Client: A glutamate on one of the target's helices is ringed by binder side chains. What are we looking at?

Consultant: An ArsR/SmtB family metalloregulator, a transcription factor from Chloroflexota, paired with a nanobody. All structures and binding outcomes here are computed predictions, with no assay behind them.

Client: The target sequence is MNPVQLDADRLAAMLRALSNPVRLEIIRTLAHVGEQQCIDLTRETDLAQSTVSEHLRVLKDAGLIQPCGPGPRSGYCIRADALLWLKQALIAL

The starting nanobody, numbered sequentially, is QVQLVETGGGLVQPGGSLRLSCTASGFTIKYYIMTWYRQAPGKQRELVAVISSSGRIRNYTDSVRGRFTISRDNTKNMVYLQMNSLKPEDTAVYYCNVEGSDSWGQGTQVTVSS

Backbone model:
Amino acid sequence: MNPVQLDADRLAAMLRALSNPVRLEIIRTLAHVGEQQCIDLTRETDLAQSTVSEHLRVLKDAGLIQPCGPGPRSGYCIRADALLWLKQALIAL
Amino acid sequence: QVQLVETGGGLVQPGGSLRLSCTASGFTIKYYIMTWYRQAPGKQRELVAVISSSGRIRNYTDSVRGRFTISRDNTKNMVYLQMNSLKPEDTAVYYCNVEGSDSWGQGTQVTVSS
Repeated sequence: MNPVQLDADRLAAMLRALSNPVRLEIIRTLAHVGEQQCIDLTRETDLAQSTVSEHLRVLKDAGLIQPCGPGPRSGYCIRADALLWLKQALIAL
Repeated sequence: QVQLVETGGGLVQPGGSLRLSCTASGFTIKYYIMTWYRQAPGKQRELVAVISSSGRIRNYTDSVRGRFTISRDNTKNMVYLQMNSLKPEDTAVYYCNVEGSDSWGQGTQVTVSS
């Protein structure tokens, strides 16, 4: 295995973003359905729209998810490369 | 050891409704993502709906969005799929699954016939 360069700032930012049960639930669901599936989390949840938007912002700013889909019905999908990087960084600890 | 038993399938006319049930045994579903898949003859198994462990997050493949509703009752260890406005293309064997495991039940047949 080639060593993964440990970017401690990136790892810490991702861990902070995942340090919340709702955001963990979002990430697990997006990872389960895969990068090609776009989920409109504002329509398919029992959370308030403003709460969902804040969680999505945190996950996006950490580089874990990306917007997909057109216009006002934007959804999100997992960034599979970022998730893979995170898994490898944790293994390298 | 893990068992998932699907029930509630049947023959319905287009526009009809069915409610599928998935009973889990050998584990508790409380902490797991649960999923409905379907497989029509000669086709690959496809994702239909997914529900997060708490039930707060749900998603659907585009062809069923607005017609199907996934739900769960963690106290009864059950997952459901309410299927409304059924179409002939919904004809398939429906399977529930825990977090993408390779353990599958027998499924339940849904047939929508004009």

How do they meet?

Consultant: That glutamate is Glu25, held by Ser52, Ser54 and Arg56 of the binder's CDR2. The same helix presents Arg28, Thr29, His32 and Val33, while a neighbouring target loop offers Gln37, Ile39 and Glu44 through Leu47. Each candidate changes only the binder and is compared with the reference, the best design so far.

Client: If Val50Gln + Ser53Asn + Gly55Thr + Arg56Ser were the only difference from the reference, would predicted binding stay the same?

Consultant: No, it is predicted to decrease. In the reference, Val50 rests against the target's Val33, while Arg56 forms a salt bridge with Glu25 and backbone hydrogen bonds with Thr45 and Asp46. Serine cannot supply that charge, but the candidate has no reliable pose, so the cause stays open.

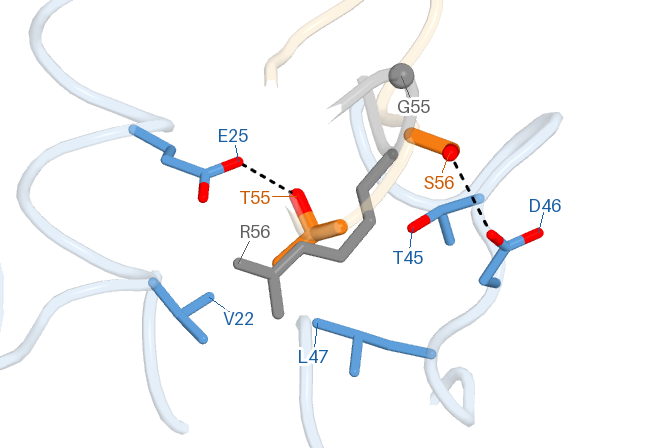
Arg56Ser and Gly55Thr near the target's Glu25, Thr45 and Asp46, with old side chains gray, new ones orange and target residues blue. Each close-up shows one of several predicted models, with close polar atoms joined by dashes; the text follows the consensus of the predictions, so the two can differ.

Client: Is the Gly55Lys + Arg56His candidate worse at binding?

Consultant: Yes, it is predicted to be worse, again without a dependable pose. Gly55 only grazes the target's Glu25. Histidine is shorter than arginine and mostly neutral, so it probably forfeits the salt bridge, and the neighbouring lysine apparently does not compensate.

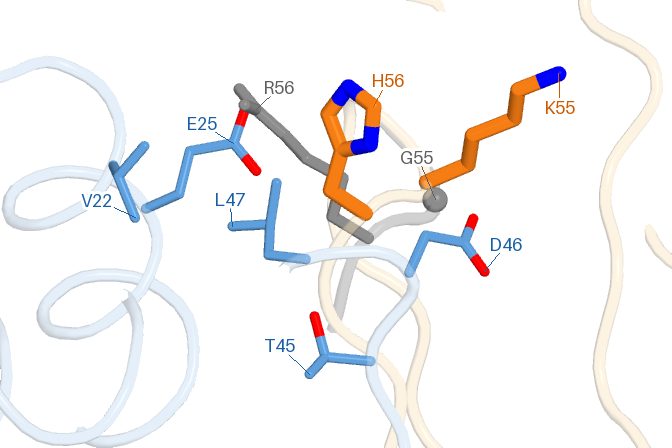
Arg56His and Gly55Lys near the target's Glu25 and Asp46.

Client: Would you expect Ser52Leu + Ser54Ala to loosen the binder's hold?

Consultant: Yes, the predicted hold loosens. Both serines hydrogen-bond to the target's Glu25, and neither new side chain can. That is a plausible cost, though the new arrangement is too uncertain to inspect.

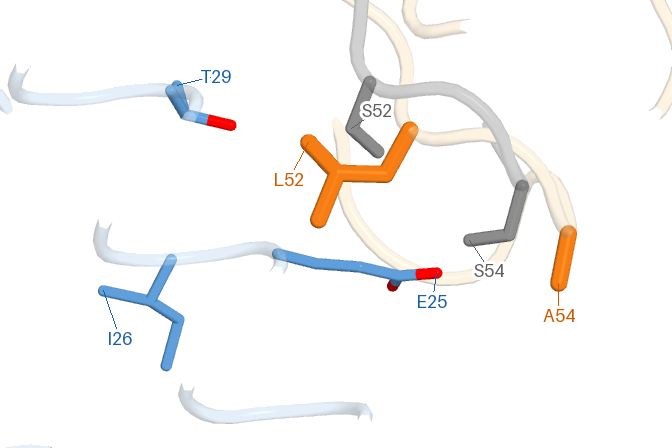
Ser52Leu and Ser54Ala beside the target's Glu25, Ile26 and Thr29.

Client: With Val50Met + Arg58Asn, would binding stay the same?

Consultant: No, computed binding decreases, and no clear pose emerges. Methionine may be too long for the spot against the target's Val33. Arg58 bonds to Glu44 backbone to backbone, which asparagine could also do, so that contact offers no explanation.

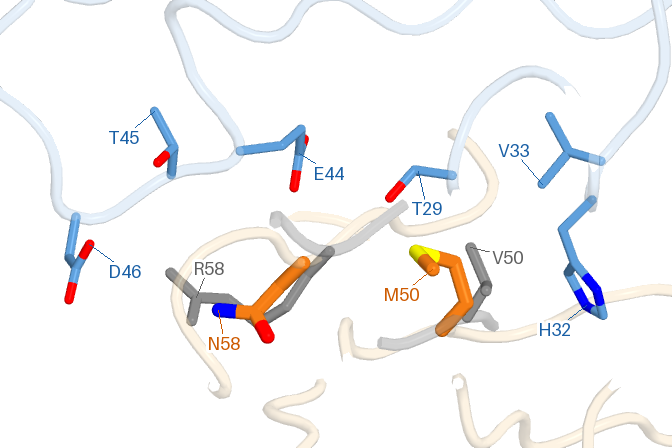
Val50Met and Arg58Asn near the target's Val33 and Glu44.

Client: Is the Tyr31His + Ser54Arg candidate a worse binder?

Consultant: No, it is predicted to be about equivalent, so the reference stays. In CDR1, His31 keeps the backbone hydrogen bond to the target's Arg28. Arg54 retains a backbone bond to Glu25 and replaces serine's side-chain bond with packing, apparently an even trade.

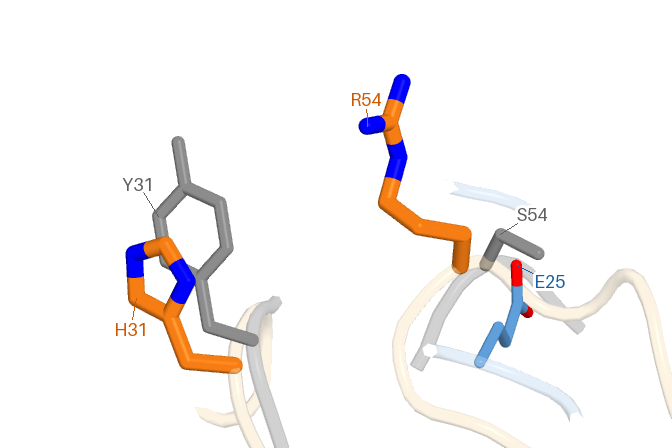
Ser54Arg and Tyr31His, with the target's Glu25.

Client: Would you expect Ser52Asp + Ser54Asp + Asn59Lys + Gly100Tyr to loosen the hold?

Consultant: Yes, it loosens in the prediction, with no trustworthy pose. Aspartates replacing the serines would face the target's Glu25 with like charge, and probably repel it. Asn59 lies against Ile39 and Gly100 brushes His32, so those changes could also contribute.

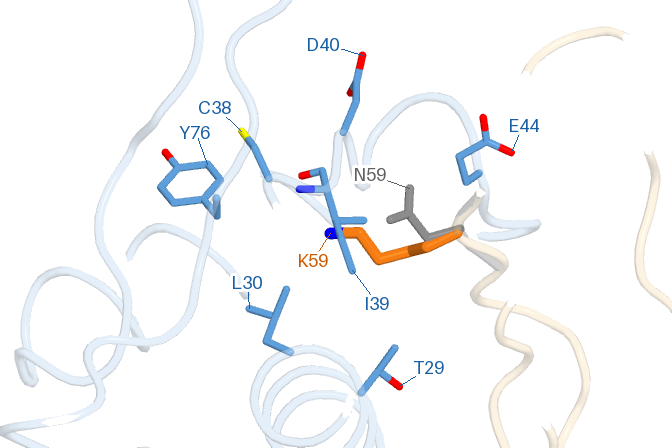
Asn59Lys, laid onto the reference pose, near the target's Ile39, Asp40 and Glu44.

Client: If only Val50Lys + Arg58Tyr differed, would binding be unchanged?

Consultant: No, it is expected to decrease. Lysine puts a long, charged chain where valine meets the target's nonpolar Val33, a likely mismatch. Without a credible pose, I cannot tell whether Tyr58 keeps the backbone bond to Glu44.

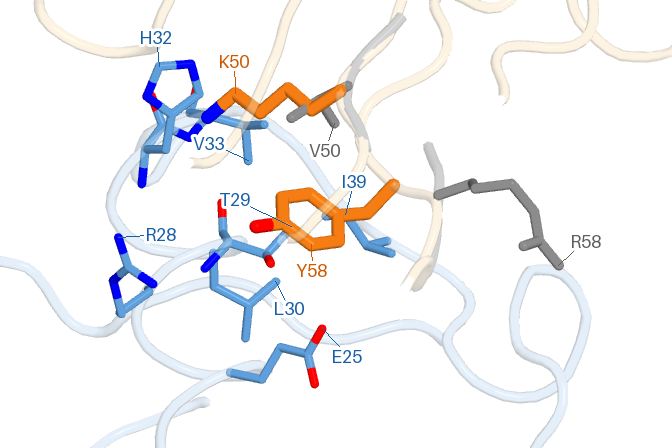
Arg58Tyr and Val50Lys, laid onto the reference pose, with the target's Thr29, His32, Val33 and Ile39.

Client: Is Tyr31Thr + Ile33Leu + Ser54Thr + Asp102Asn worse at binding?

Consultant: No, predicted binding is roughly equal, and the reference stands. Thr31 keeps the backbone bond to the target's Arg28, and Thr54's hydroxyl still bonds to Glu25. Leu33 lies against Thr29 and His32, where isoleucine meets Arg28 and His32. The binder's Thr35 gains contact with His32 as Val50 leaves Val33, and position 102 stays clear of the target.

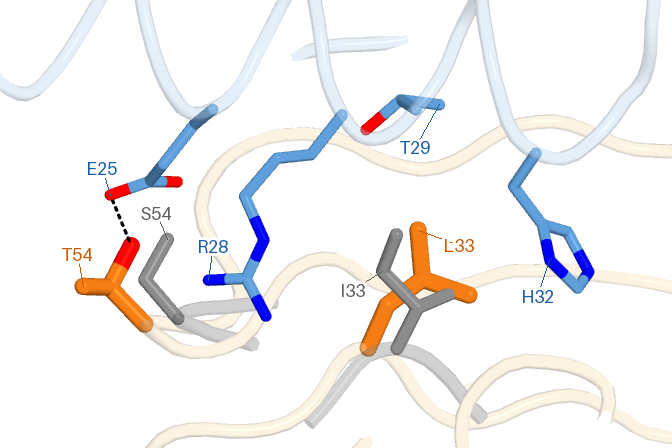
Ile33Leu and Ser54Thr beside the target's Glu25, Arg28, Thr29 and His32.

Client: Would you expect Ser52Arg + Asn59Leu to loosen the hold?

Consultant: Yes, the modelled hold loosens and the pose becomes uncertain. Arginine looks attractive opposite the target's Glu25, and leucine opposite Ile39. But Ser52 sits close against that glutamate, so I suspect there is too little room for a long side chain.

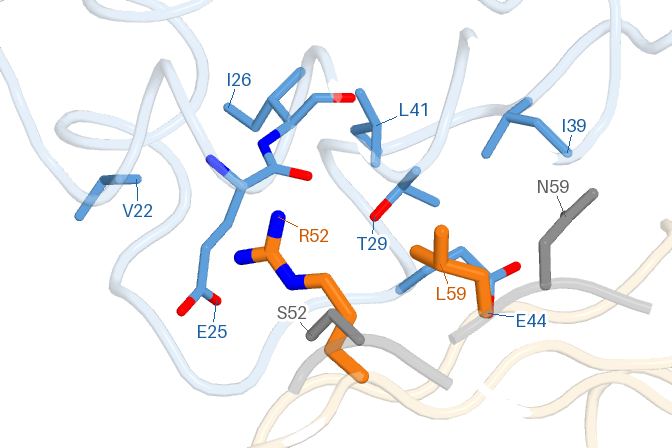
Asn59Leu and Ser52Arg near the target's Glu25, Thr29 and Ile39.

Client: With Ser53Thr + Glu99Asp alone, would binding remain the same?

Consultant: Yes, it is predicted to stay about the same, and neither change is kept. Thr53, like serine, only skims the target's Glu25 and Arg28. In CDR3, the shorter Asp99 gives up the salt bridge with Arg28 and hydrogen-bonds to His32, which may offset the loss.

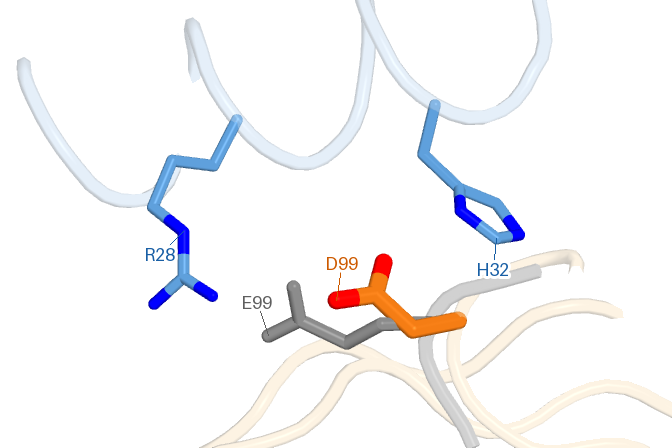
Glu99Asp with the target's Arg28 and His32.

Client: Is the Ser53Asn + Asn59Tyr candidate worse at binding?

Consultant: No, it is predicted to be better and becomes the reference. Asn53 reaches the target's Arg28 with a hydrogen bond that serine lacks. Tyr59 extends the contact with Ile39 to Val33 and Gln37, and hydrogen-bonds to Gln37; a ring with a polar tip seems suited to this mixed surface. Val50 also gains contact with His32. Either change could account for the gain.

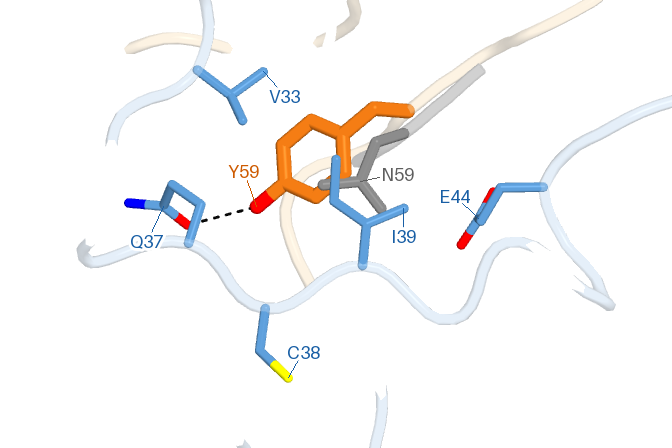
Asn59Tyr beside the target's Val33, Gln37 and Ile39.

Client: Would you expect Val50Tyr + Ser54His to loosen the hold?

Consultant: Yes, the predicted hold is far looser, with no convincing pose. Val50 now sits against the target's His32 and Val33, where a ring may not fit. His54 removes a hydroxyl bonded to Glu25, but the earlier tolerance of arginine there makes position 50 my stronger suspect.

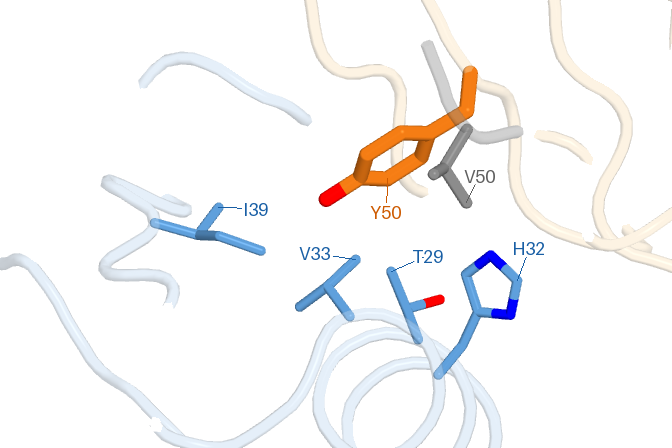
Val50Tyr near the target's Thr29, His32, Val33 and Ile39.

Client: If Ser52Lys + Arg58Asn were the only difference, would binding hold steady?

Consultant: No, predicted binding decreases. Lys52 bonds to the target's Thr29 instead of Glu25, while Asn58 preserves the backbone bond to Glu44. Val50 loses both its contacts and Asn53 its bond to Arg28, and the binder's Arg65 comes near the target's like-charged Arg43. The long lysine may be pushing the interface out of register.

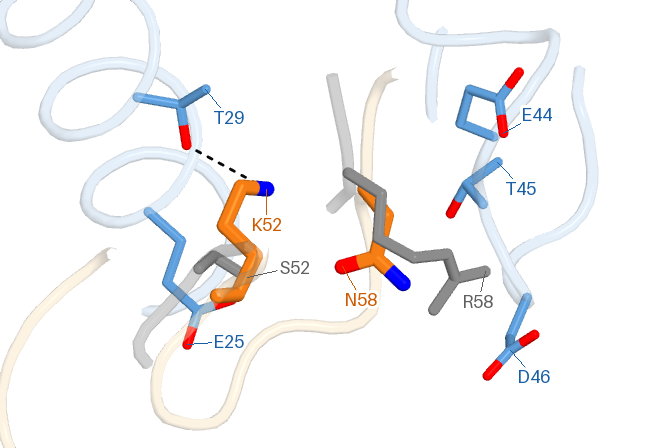
Ser52Lys and Arg58Asn with the target's Glu25, Thr29 and Glu44.

Client: Is the Gly55Phe + Arg56Lys candidate a worse binder?

Consultant: No, it is computed to be better, and both changes carry forward. Where glycine offers almost nothing, Phe55 nestles against the target's Val22, Glu25 and Leu47, and takes over the backbone bonds to Thr45 and Asp46 from position 56. Lys56 forms its salt bridge with Asp46 rather than Glu25. Asn53 gains hydrogen bonds to Glu25 as Ser54 loses its side-chain bond. The loop seems to resettle with a ring covering a nonpolar patch, though the two changes cannot be separated.

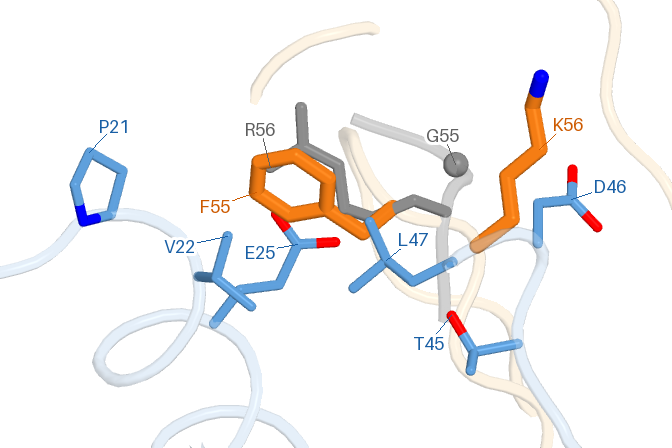
Arg56Lys and Gly55Phe among the target's Val22, Glu25, Asp46 and Leu47.

Client: Would you expect Tyr31Asp + Tyr32Trp + Ser54Thr + Gly100Lys to loosen the hold?

Consultant: No, the predicted hold tightens, making this the reference. Tyr31 by now only brushes the target's Arg28; Asp31 restores the backbone bond, and its negative charge may suit that neighbour. Thr54 recovers a side-chain bond to Glu25, and Ile33 gains contact with Thr29. Trp32 merely grazes Arg28 and Lys100 has no lasting contact, so the interface suggests little role for them.

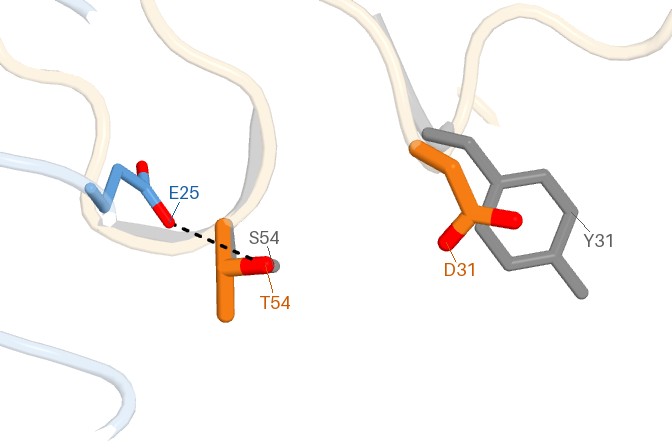
Ser54Thr and Tyr31Asp, with the target's Glu25.

Client: With Asp31Pro + Tyr59Ser, would binding remain the same?

Consultant: No, predicted binding falls sharply. Pro31 keeps the backbone bond to the target's Arg28, but Ser59 touches only Ile39, giving up Val33 and Gln37. Binder residues Val50, Asn53 and Ile57 also lose contacts along the helix. The missing ring is the likelier cause, although proline could contribute.

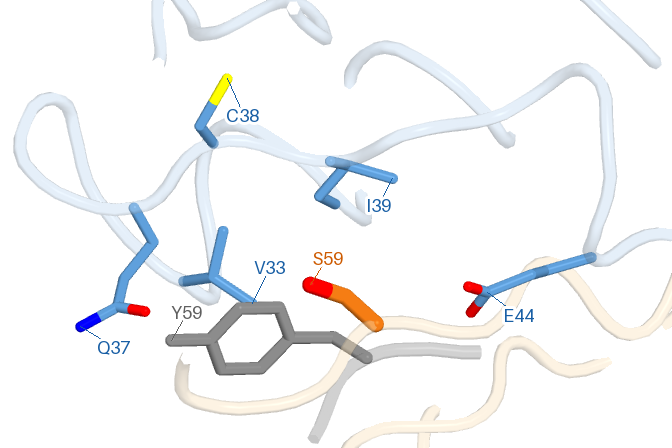
Tyr59Ser beside the target's Val33, Gln37 and Ile39.

Client: Which design comes out best overall?

Consultant: The one carrying Tyr31Asp + Tyr32Trp + Ser53Asn + Ser54Thr + Gly55Phe + Arg56Lys + Asn59Tyr + Gly100Lys. It is predicted to bind far better than the start, with a confidently modelled interface.

Its sequence is QVQLVETGGGLVQPGGSLRLSCTASGFTIKDWIMTWYRQAPGKQRELVAVISNTFKIRYYTDSVRGRFTISRDNTKNMVYLQMNSLKPEDTAVYYCNVEKSDSWGQGTQVTVSS

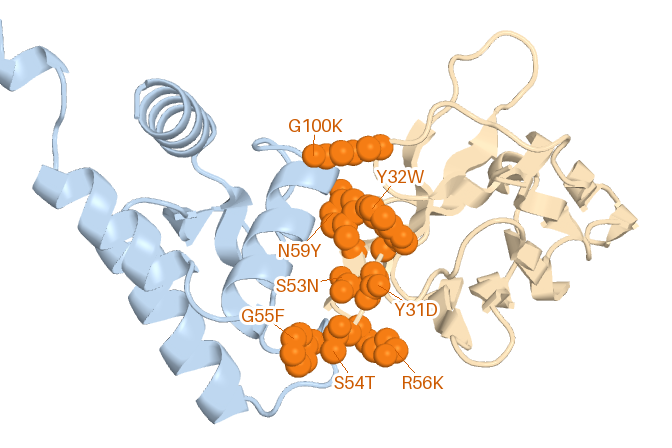
The whole final complex, with the target pale blue, the binder pale orange and side chains that differ from the start as orange spheres.

Client: So what does this target want from a binder?

Consultant: The predictions favor an interface carried by CDR2. Around the target's Glu25, they favor compact hydrogen-bonding side chains: Ser52, Asn53 and Thr54. On either side they favor aromatic rings, with Phe55 against Val22 and Leu47, and Tyr59 against Val33, Gln37 and Ile39. The binder's Ile33, Val50 and Ile57 supply modest nonpolar packing along the helix. Positive Lys56 and Arg58 lie by the target's Asp46, with Arg58 making the salt bridge in the final model. The target's Arg28 takes a backbone bond from position 31 and a salt bridge from Glu99, though both positions tolerate alternatives.

Since changes always come in groups, the cautions are inferences. The predictions disfavor anything larger than valine at 50, replacing Ser52 or Arg58, acidic side chains facing Glu25, losing the positive charge at 56, and shrinking Tyr59.